Improving a nanobody against a Vibrio DUF2513 protein

The nanobody covers a patch where a helix meets a long loop on its target, a DUF2513 domain-containing protein from Vibrio. The helix presents positively charged side chains, while the loop mixes aromatic, polar and acidic ones. All structures and outcomes here are computed, so a higher rank means better predicted binding and reflects no laboratory measurement.

Target sequence: MKRDMALIRRLLLSIEKHPDRISGFNFENYKPEDINYHVALLIDAGLLEGDYVRSHSSSSMAPARFVITSMTWAGHEFLDNLRQEDVWNVIKTKFKDDSVATVIAVAKDLAANFAKKKLKGLMDENEP

Starting nanobody: QVQLVESGGGLVQAGDSLTLSCAASGRTSSVQAYGWFRQHPGKEREFVASIYDFDGETYYADSVKGRFTISRDDVKNMVYLQMNSLKPEDTAVYYCAALRGIGSALKPENYNYWGQGTQVTVSS

A model of the two together, with the target as the first chain:
């Protein structure tokens, strides 16, 4: 199962808006197996609170079922960085094959760097 | 509870443009997607366009792709359908809908809240 950062971003955005526990997703152009794999990845990475069960009779690496109860503080911080278009554009083009842990660190650094550039631009505009 | 009120329907000629508006109110923070559906005379309701609220991804029925554009104004809490190059075949009652749950934004059975509809009539 290959990581899909676009799917990760969509999952986090959707989970943030959903007020109740989640035990299934259905997104256009994504197989349920891919969705379930990414949910398990996000729980294991500590970005989501939840649980999942693998079927012992299945050859699939994706969990058979899951429940998401909430997004963690780490999940919210990651999503806040990842939702920014400047950050997302770099992640989806330059870091799409990197581990979730690497992307978390990179997204934080990119967000800080873009904030510094924006602040510098605002300070330059206000100089006489 | 989400309330939806459509406006902007009317009678136009083939080739004209028309913009439909949908004002959303109530508990809209949990809405996952908004959609436009239409019902032709004597037919069942069909999908026209949808937009996921959380990332702005849009989807269109093949019959309207390239002519219709769905959009969202988060500040005004409005959903729009820009309809260009209108054809007599586009004549229908158009419904705005909101999806709160987890499911495909292309399927009317997944939508929880519906407007009362607005008539669009395209004369040849």
């Amino acid at each position: 199962m290959k990581r899909d950062m676009a799917l990760i971003r969509r999952l986090l955005l959707s989970i943030e808006k959903h007020p109740d526990r989640i035990s299934g997703f259905n997104f256009e152009n994504y197989k349920p197996e891919d969705i379930n794999y990414h949910v398990a990845l996000l729980i294991d990475a500590g970005l989501l609170e939840g649980d999942y069960v693998r079927s012992h009779s299945s050859s699939s690496m994706a969990p058979a079922r899951f429940v998401i109860t909430s997004m963690t503080w780490a999940g919210h911080e990651f999503l806040d960085n990842l939702r920014q278009e400047d950050v997302w554009n770099v992640i989806k083009t330059k870091f799409k094959d990197d581990s979730v842990a690497t992307v978390i660190a990179v997204a934080k650094d990119l967000a800080a760097n873009f904030a510094k550039k924006k602040l510098k631009g605002l300070m330059d505009e206000n100089e006489p | 509870q989400v309330q939806l009120v459509e406006s902007g329907g009317g009678l136009v000629q083939a080739g004209d443009s028309l913009t439909l508006s949908c004002a959303a109110s109530g508990r809209t923070s949990s809405v996952q997607a908004y959609g436009w559906f239409r019902q032709h005379p004597g037919k069942e309701r069909e999908f026209v366009a949808s937009i996921y609220d959380f990332d702005g991804e849009t989807y269109y029925a093949d019959s309207v792709k390239g002519r219709f554009t769905i959009s969202r104004d988060d500040v005004k809490n409005m959903v729009y359908l820009q309809m260009n190059s209108l054809k007599p075949e586009d004549t229908a009652v158009y419904y705005c809908a909101a999806l709160r749950g987890i499911g495909s934004a292309l399927k009317p059975e997944n939508y929880n809240y519906w407007g009362q509809g607005t008539q669009v009539t395209v004369s040849s």

Residues are numbered sequentially along each chain, with no antibody numbering scheme. The target's helix contributes R10, L13, S14 and K17, and the loop continues from H18 through E28. In the starting model, the binder's CDR1 and CDR2 meet the helix, while CDR3 and part of CDR2 lie against the loop. Each step makes one or more swaps in the parent sequence, the best design so far, and is compared with it.

The first step makes three swaps in CDR3: I to L at position 102, G to I at 103 and S to R at 104. The isoleucine rests on target H18 and F25, the glycine grazes N26, and the serine hydrogen-bonds to E28. The variant ranks lower and is set aside. L102 adds contact with target I22 and a backbone hydrogen bond to N26, I103 still only grazes N26, and R104 bonds to N26 while lying along N26, F27 and E28. However, the hydrogen bonds from binder position 104 to target E28 and from binder Q32 to the S14 side chain are gone. These losses may outweigh the gains, though no single swap can be blamed.

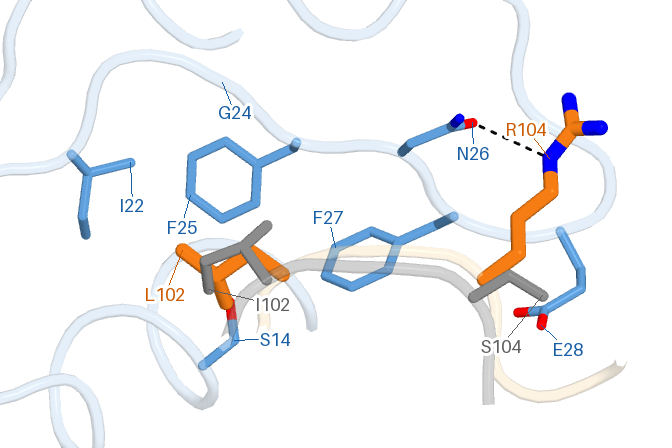
I to L at 102 and S to R at 104 near target I22, F25, N26 and E28, with old side chains gray, new ones orange and target residues blue. The close-ups each come from a single predicted structure, whose polar contacts are dashed; the text goes by what most predictions agree on, which may be fewer bonds.

Next comes D to G at position 55 in CDR2, where the aspartate forms a salt bridge with target R10. This ranks much lower, and the model cannot place the binder reliably. Glycine has no charge to offer the arginine, so the bridge may be an important anchor.

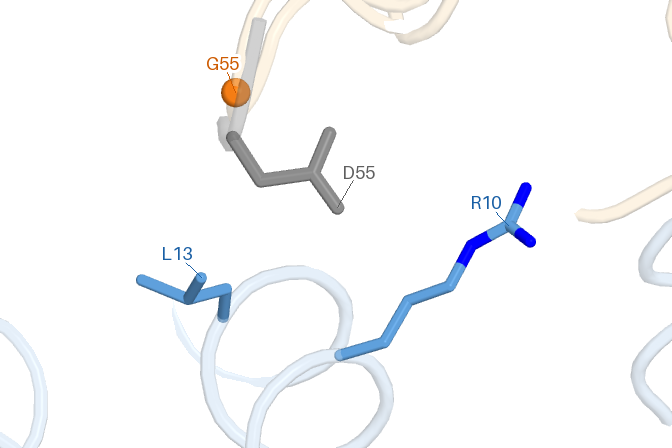
D to G at 55, beside target R10 and L13.

The third step tries I to P at position 102, replacing the side chain that lies on target H18 and F25. The rank is essentially unchanged, and the parent sequence stays. Proline keeps F25, loses H18 and gains a backbone hydrogen bond to N26, which looks like an even trade in this setting.

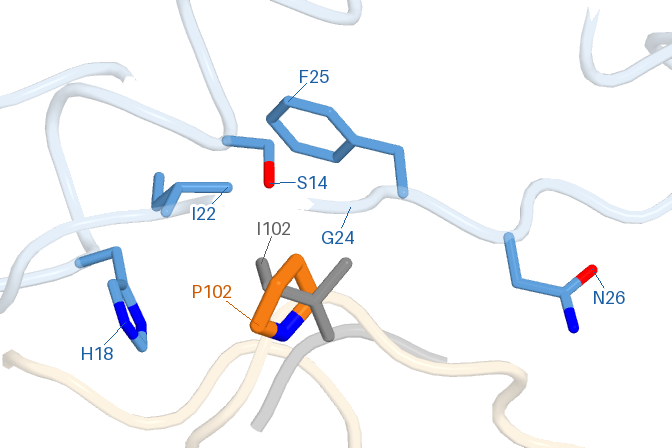
I to P at 102, near target H18, F25 and N26.

Step four changes S to L at position 104, where the serine donates a hydrogen bond to target E28. The variant ranks higher and becomes the parent sequence. Leucine gives up that bond but settles against target N26, F27 and E28. Covering this stretch with a nonpolar side chain is probably worth more than a small polar contact that must compete with water.

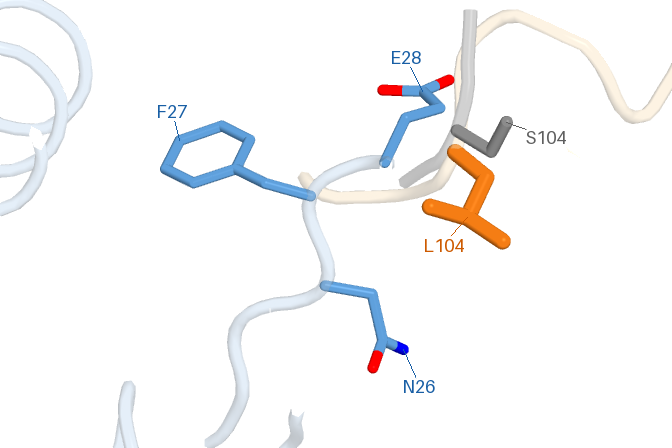
S to L at 104, against target N26, F27 and E28.

Step five combines Q to Y at position 32 in CDR1 with I to P at 102 and P to S at 108. The glutamine hydrogen-bonds to both the backbone and side chain of target S14, the isoleucine touches H18 and F25, and the proline has no consistent contact. The combination ranks far lower, with no dependable binding arrangement. Proline at 102 was tolerated earlier, so suspicion falls on the bulky tyrosine or on a change in CDR3 shape from losing P108.

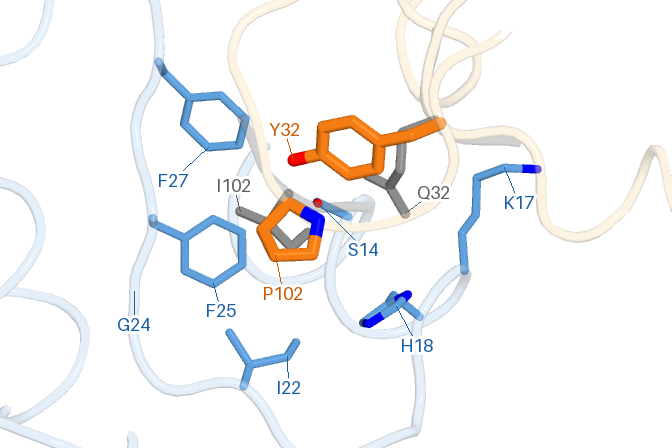
Q to Y at 32 and I to P at 102, laid onto the parent's pose near target S14, K17, H18 and F25.

The following step makes E to I at position 57 in CDR2, I to P at 102 and L to T at 106. Beforehand, the glutamate only brushes target R10, the isoleucine covers H18 and F25, and the leucine leans on E28. Together they rank higher, and all three enter the parent sequence. I57 now lies against target R10, P102 touches F25 and bonds to the N26 backbone, and T106 retains contact with E28 while adding a backbone hydrogen bond to it. Arginine's long carbon stem can suit a nonpolar neighbour, but this step cannot apportion the credit.

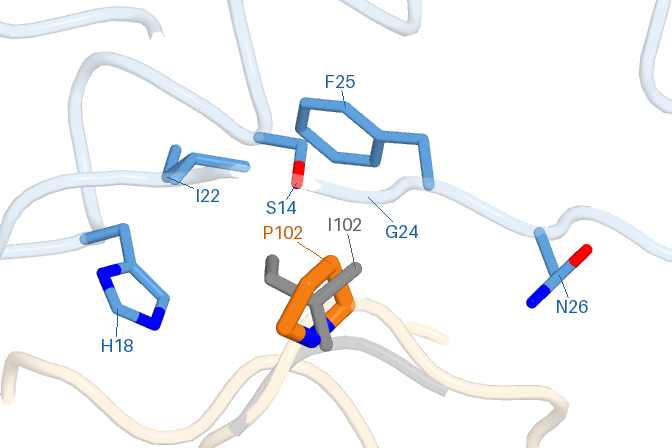
I to P at 102, shown with target H18, I22, F25 and N26.

Step seven brings Q to F at position 32, R to K at 100 and L to F at 104. In the parent sequence, the glutamine bonds to target S14, the arginine skims H18, P19 and D20, and the leucine covers N26, F27 and E28. The result ranks much lower. F32 touches target S14, K17 and H18 but cannot make the glutamine's hydrogen bonds, K100 only skims H18, and F104 meets the same residues as leucine. Binder P102 and T106 gain contacts with target H18 and E28, respectively. The lost bonds to S14 are a plausible cause, although the other swaps may contribute.

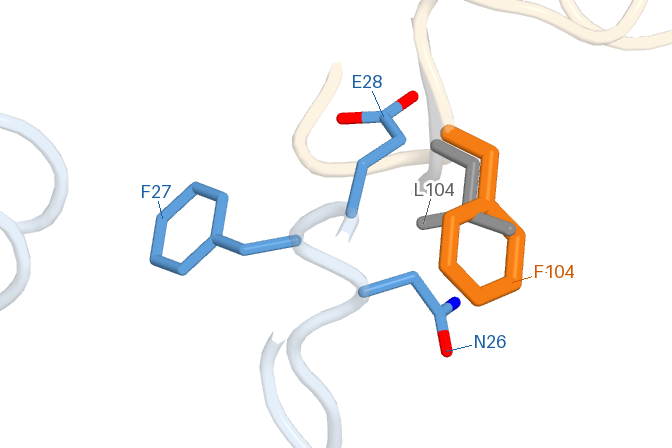
L to F at 104, against target N26, F27 and E28.

Step eight tests S to E at position 30, F to W at 54 and A to R at 105. The serine lightly touches target K17 and P19, the phenylalanine nestles among L13, S14, K17 and F27, and the alanine bonds to E28 through its backbone. The design ranks far lower, and its placement on the target becomes uncertain. Every new side chain is larger, so crowding is possible, but there are no reliable contacts to show where.

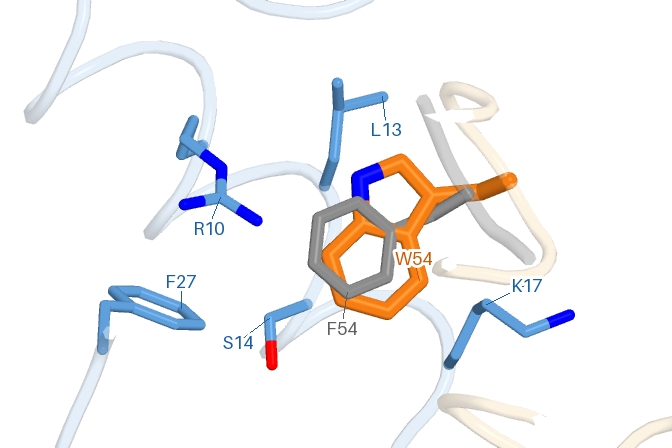
F to W at 54, laid onto the parent's pose among target R10, L13, S14, K17 and F27.

The ninth step is P to I at position 102, where proline touches target F25 and bonds to the N26 backbone. Restoring the original residue ranks higher, giving a new parent sequence. Isoleucine loses the backbone bond but spans target H18, I22 and F25. The two residues were level in step three, so the broader packing seems to pay off only in the altered surroundings. This also suggests that the gain in step six came from position 57, position 106 or both.

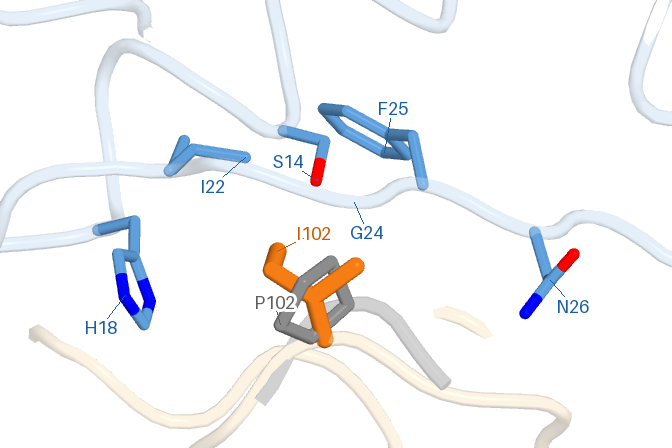
P to I at 102, beside target H18, I22, F25 and N26.

Then comes Q to L at position 32 alone, replacing the amide that bonds to target S14. It ranks much lower, and the model finds no convincing placement. Leucine is similar in size to glutamine, which points to hydrogen bonding as the missing ingredient. That also fits the earlier variants carrying tyrosine or phenylalanine here.

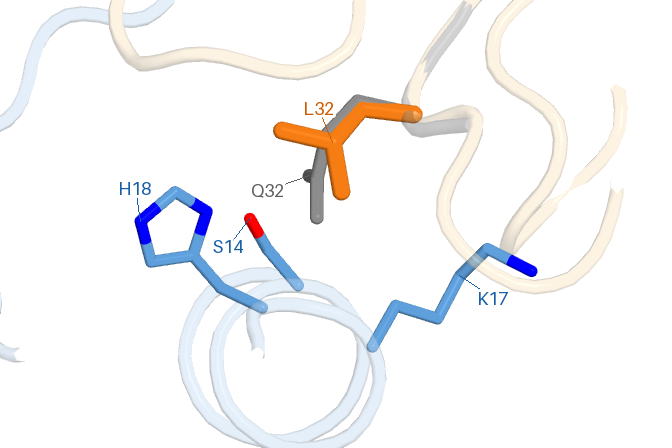
Q to L at 32, laid onto the parent's pose near target S14, K17 and H18.

Step eleven is F to Y at position 54, whose ring contacts target R10, L13, S14, K17 and F27. The swap ranks lower. Tyrosine keeps L13, S14 and K17 but loses R10 and F27. Binder Y52 also leaves target F27, and binder T106 loses its backbone bond to E28. The site may have little room beyond a plain phenyl ring, which would fit the tryptophan variant too.

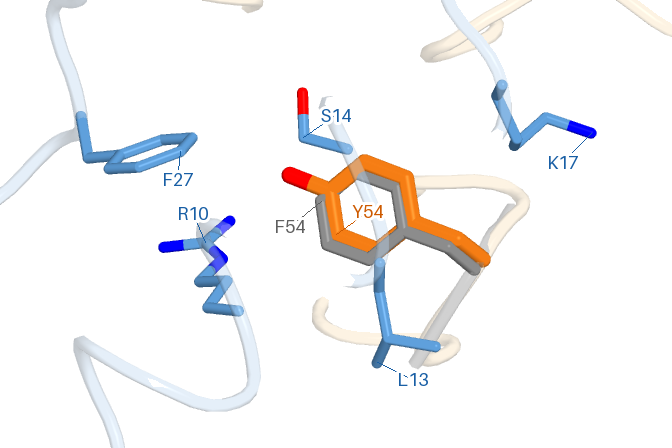
F to Y at 54, among target R10, L13, S14, K17 and F27.

Step twelve joins S to Q at position 30, I to P at 102 and L to S at 104. These residues rest, respectively, on target P19, on H18, I22 and F25, and on N26, F27 and E28. This variant ranks below the parent sequence. Q30 keeps target P19, P102 loses H18, and S104 loses F27. Both CDR3 replacements bond to the N26 backbone and the serine bonds to E28, while binder Y52 stops packing on E28. Since two favorable swaps are reversed, thinner nonpolar coverage is a likely explanation.

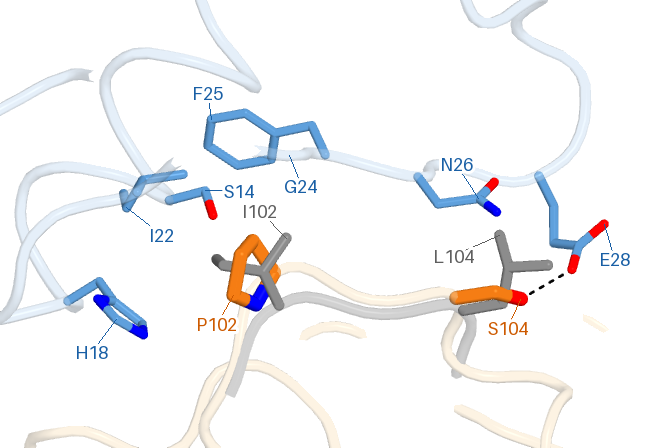
I to P at 102 and L to S at 104, along target I22, F25, N26 and E28.

Next is I to G at position 57, where the isoleucine lies against target R10. The design ranks far lower. Glycine makes no lasting contact, and binder S30 loses its hold on target P19. The packing on R10 probably matters, though glycine may also loosen CDR2.

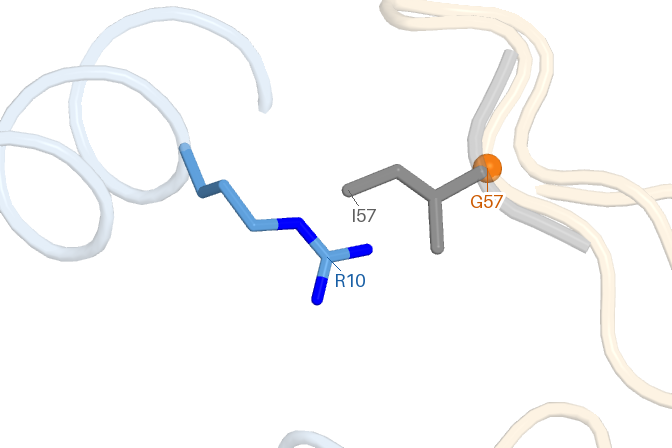
I to G at 57, beside target R10.

Step fourteen makes D to S at position 55, the salt-bridge partner of target R10. It ranks much lower, leaving no trustworthy model of the complex. Serine is polar but uncharged, so together with the glycine result this suggests that the negative charge is needed.

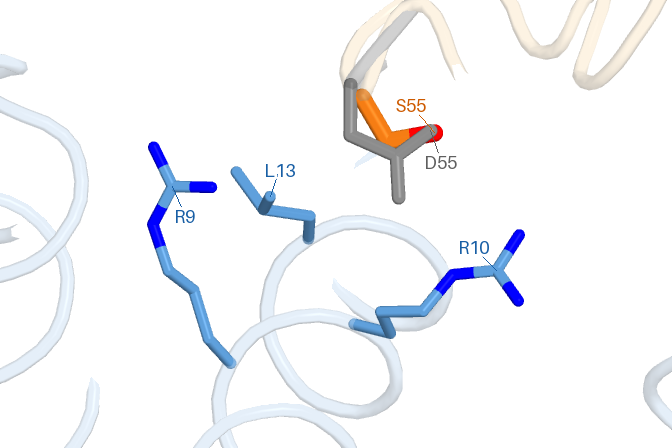
D to S at 55, laid onto the parent's pose near target R9, R10 and L13.

Step fifteen makes Y to F at position 52, R to L at 100 and G to K at 101. The tyrosine touches target F27 and E28 and hydrogen-bonds to the latter, the arginine now forms a salt bridge with D20, and the glycine grazes H18. The trio ranks lower. F52 keeps only target F27, while L100 and K101 merely brush H18. Binder T106 gains a hydrogen bond to target E28, but binder S30 loses P19. Giving up the tyrosine's bond and the salt bridge could explain the drop, though their effects cannot be separated.

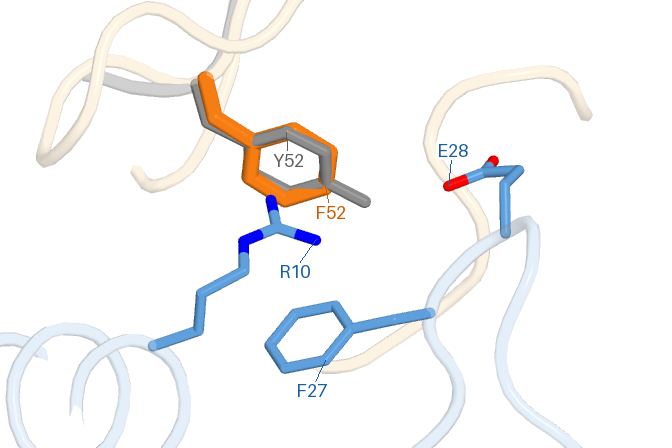
Y to F at 52, near target R10, F27 and E28.

The best design is the parent sequence from step nine, carrying E to I at position 57, S to L at 104 and L to T at 106. It ranks far higher than the starting nanobody, and its predicted interface is moderately confident.

Final nanobody: QVQLVESGGGLVQAGDSLTLSCAASGRTSSVQAYGWFRQHPGKEREFVASIYDFDGITYYADSVKGRFTISRDDVKNMVYLQMNSLKPEDTAVYYCAALRGIGLATKPENYNYWGQGTQVTVSS

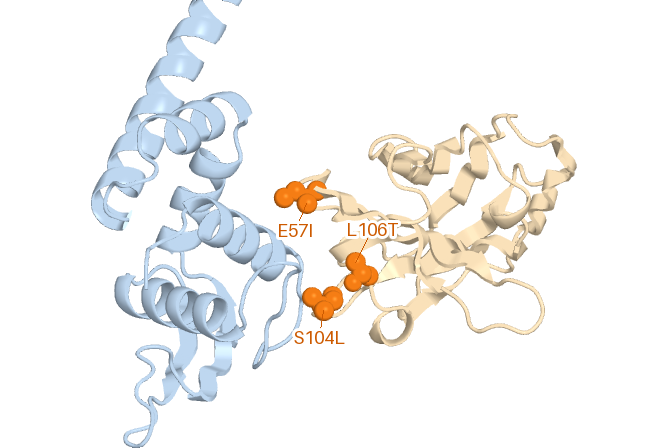
The final complex, with the target pale blue, the binder pale orange and side chains that differ from the start as orange spheres.

Along the target's helix, the predictions favor a precise fit: glutamine at binder position 32 to hydrogen-bond with S14, phenylalanine at 54 between the helix and F27, and aspartate at 55 paired with R10, with isoleucine at 57 packed on the same arginine. Along the target's loop, they favor branched nonpolar side chains, with isoleucine at 102 over H18, I22 and F25 and leucine at 104 over N26, F27 and E28. Binder D53 and R100 pair with target K17 and D20, and binder Y52, A105 and T106 hydrogen-bond to target E28, although none was tested alone. The predictions argue against removing the charge at 55, the amide at 32 or the side chain at 57, enlarging the ring at 54, and trading nonpolar coverage of the loop for extra hydrogen bonds.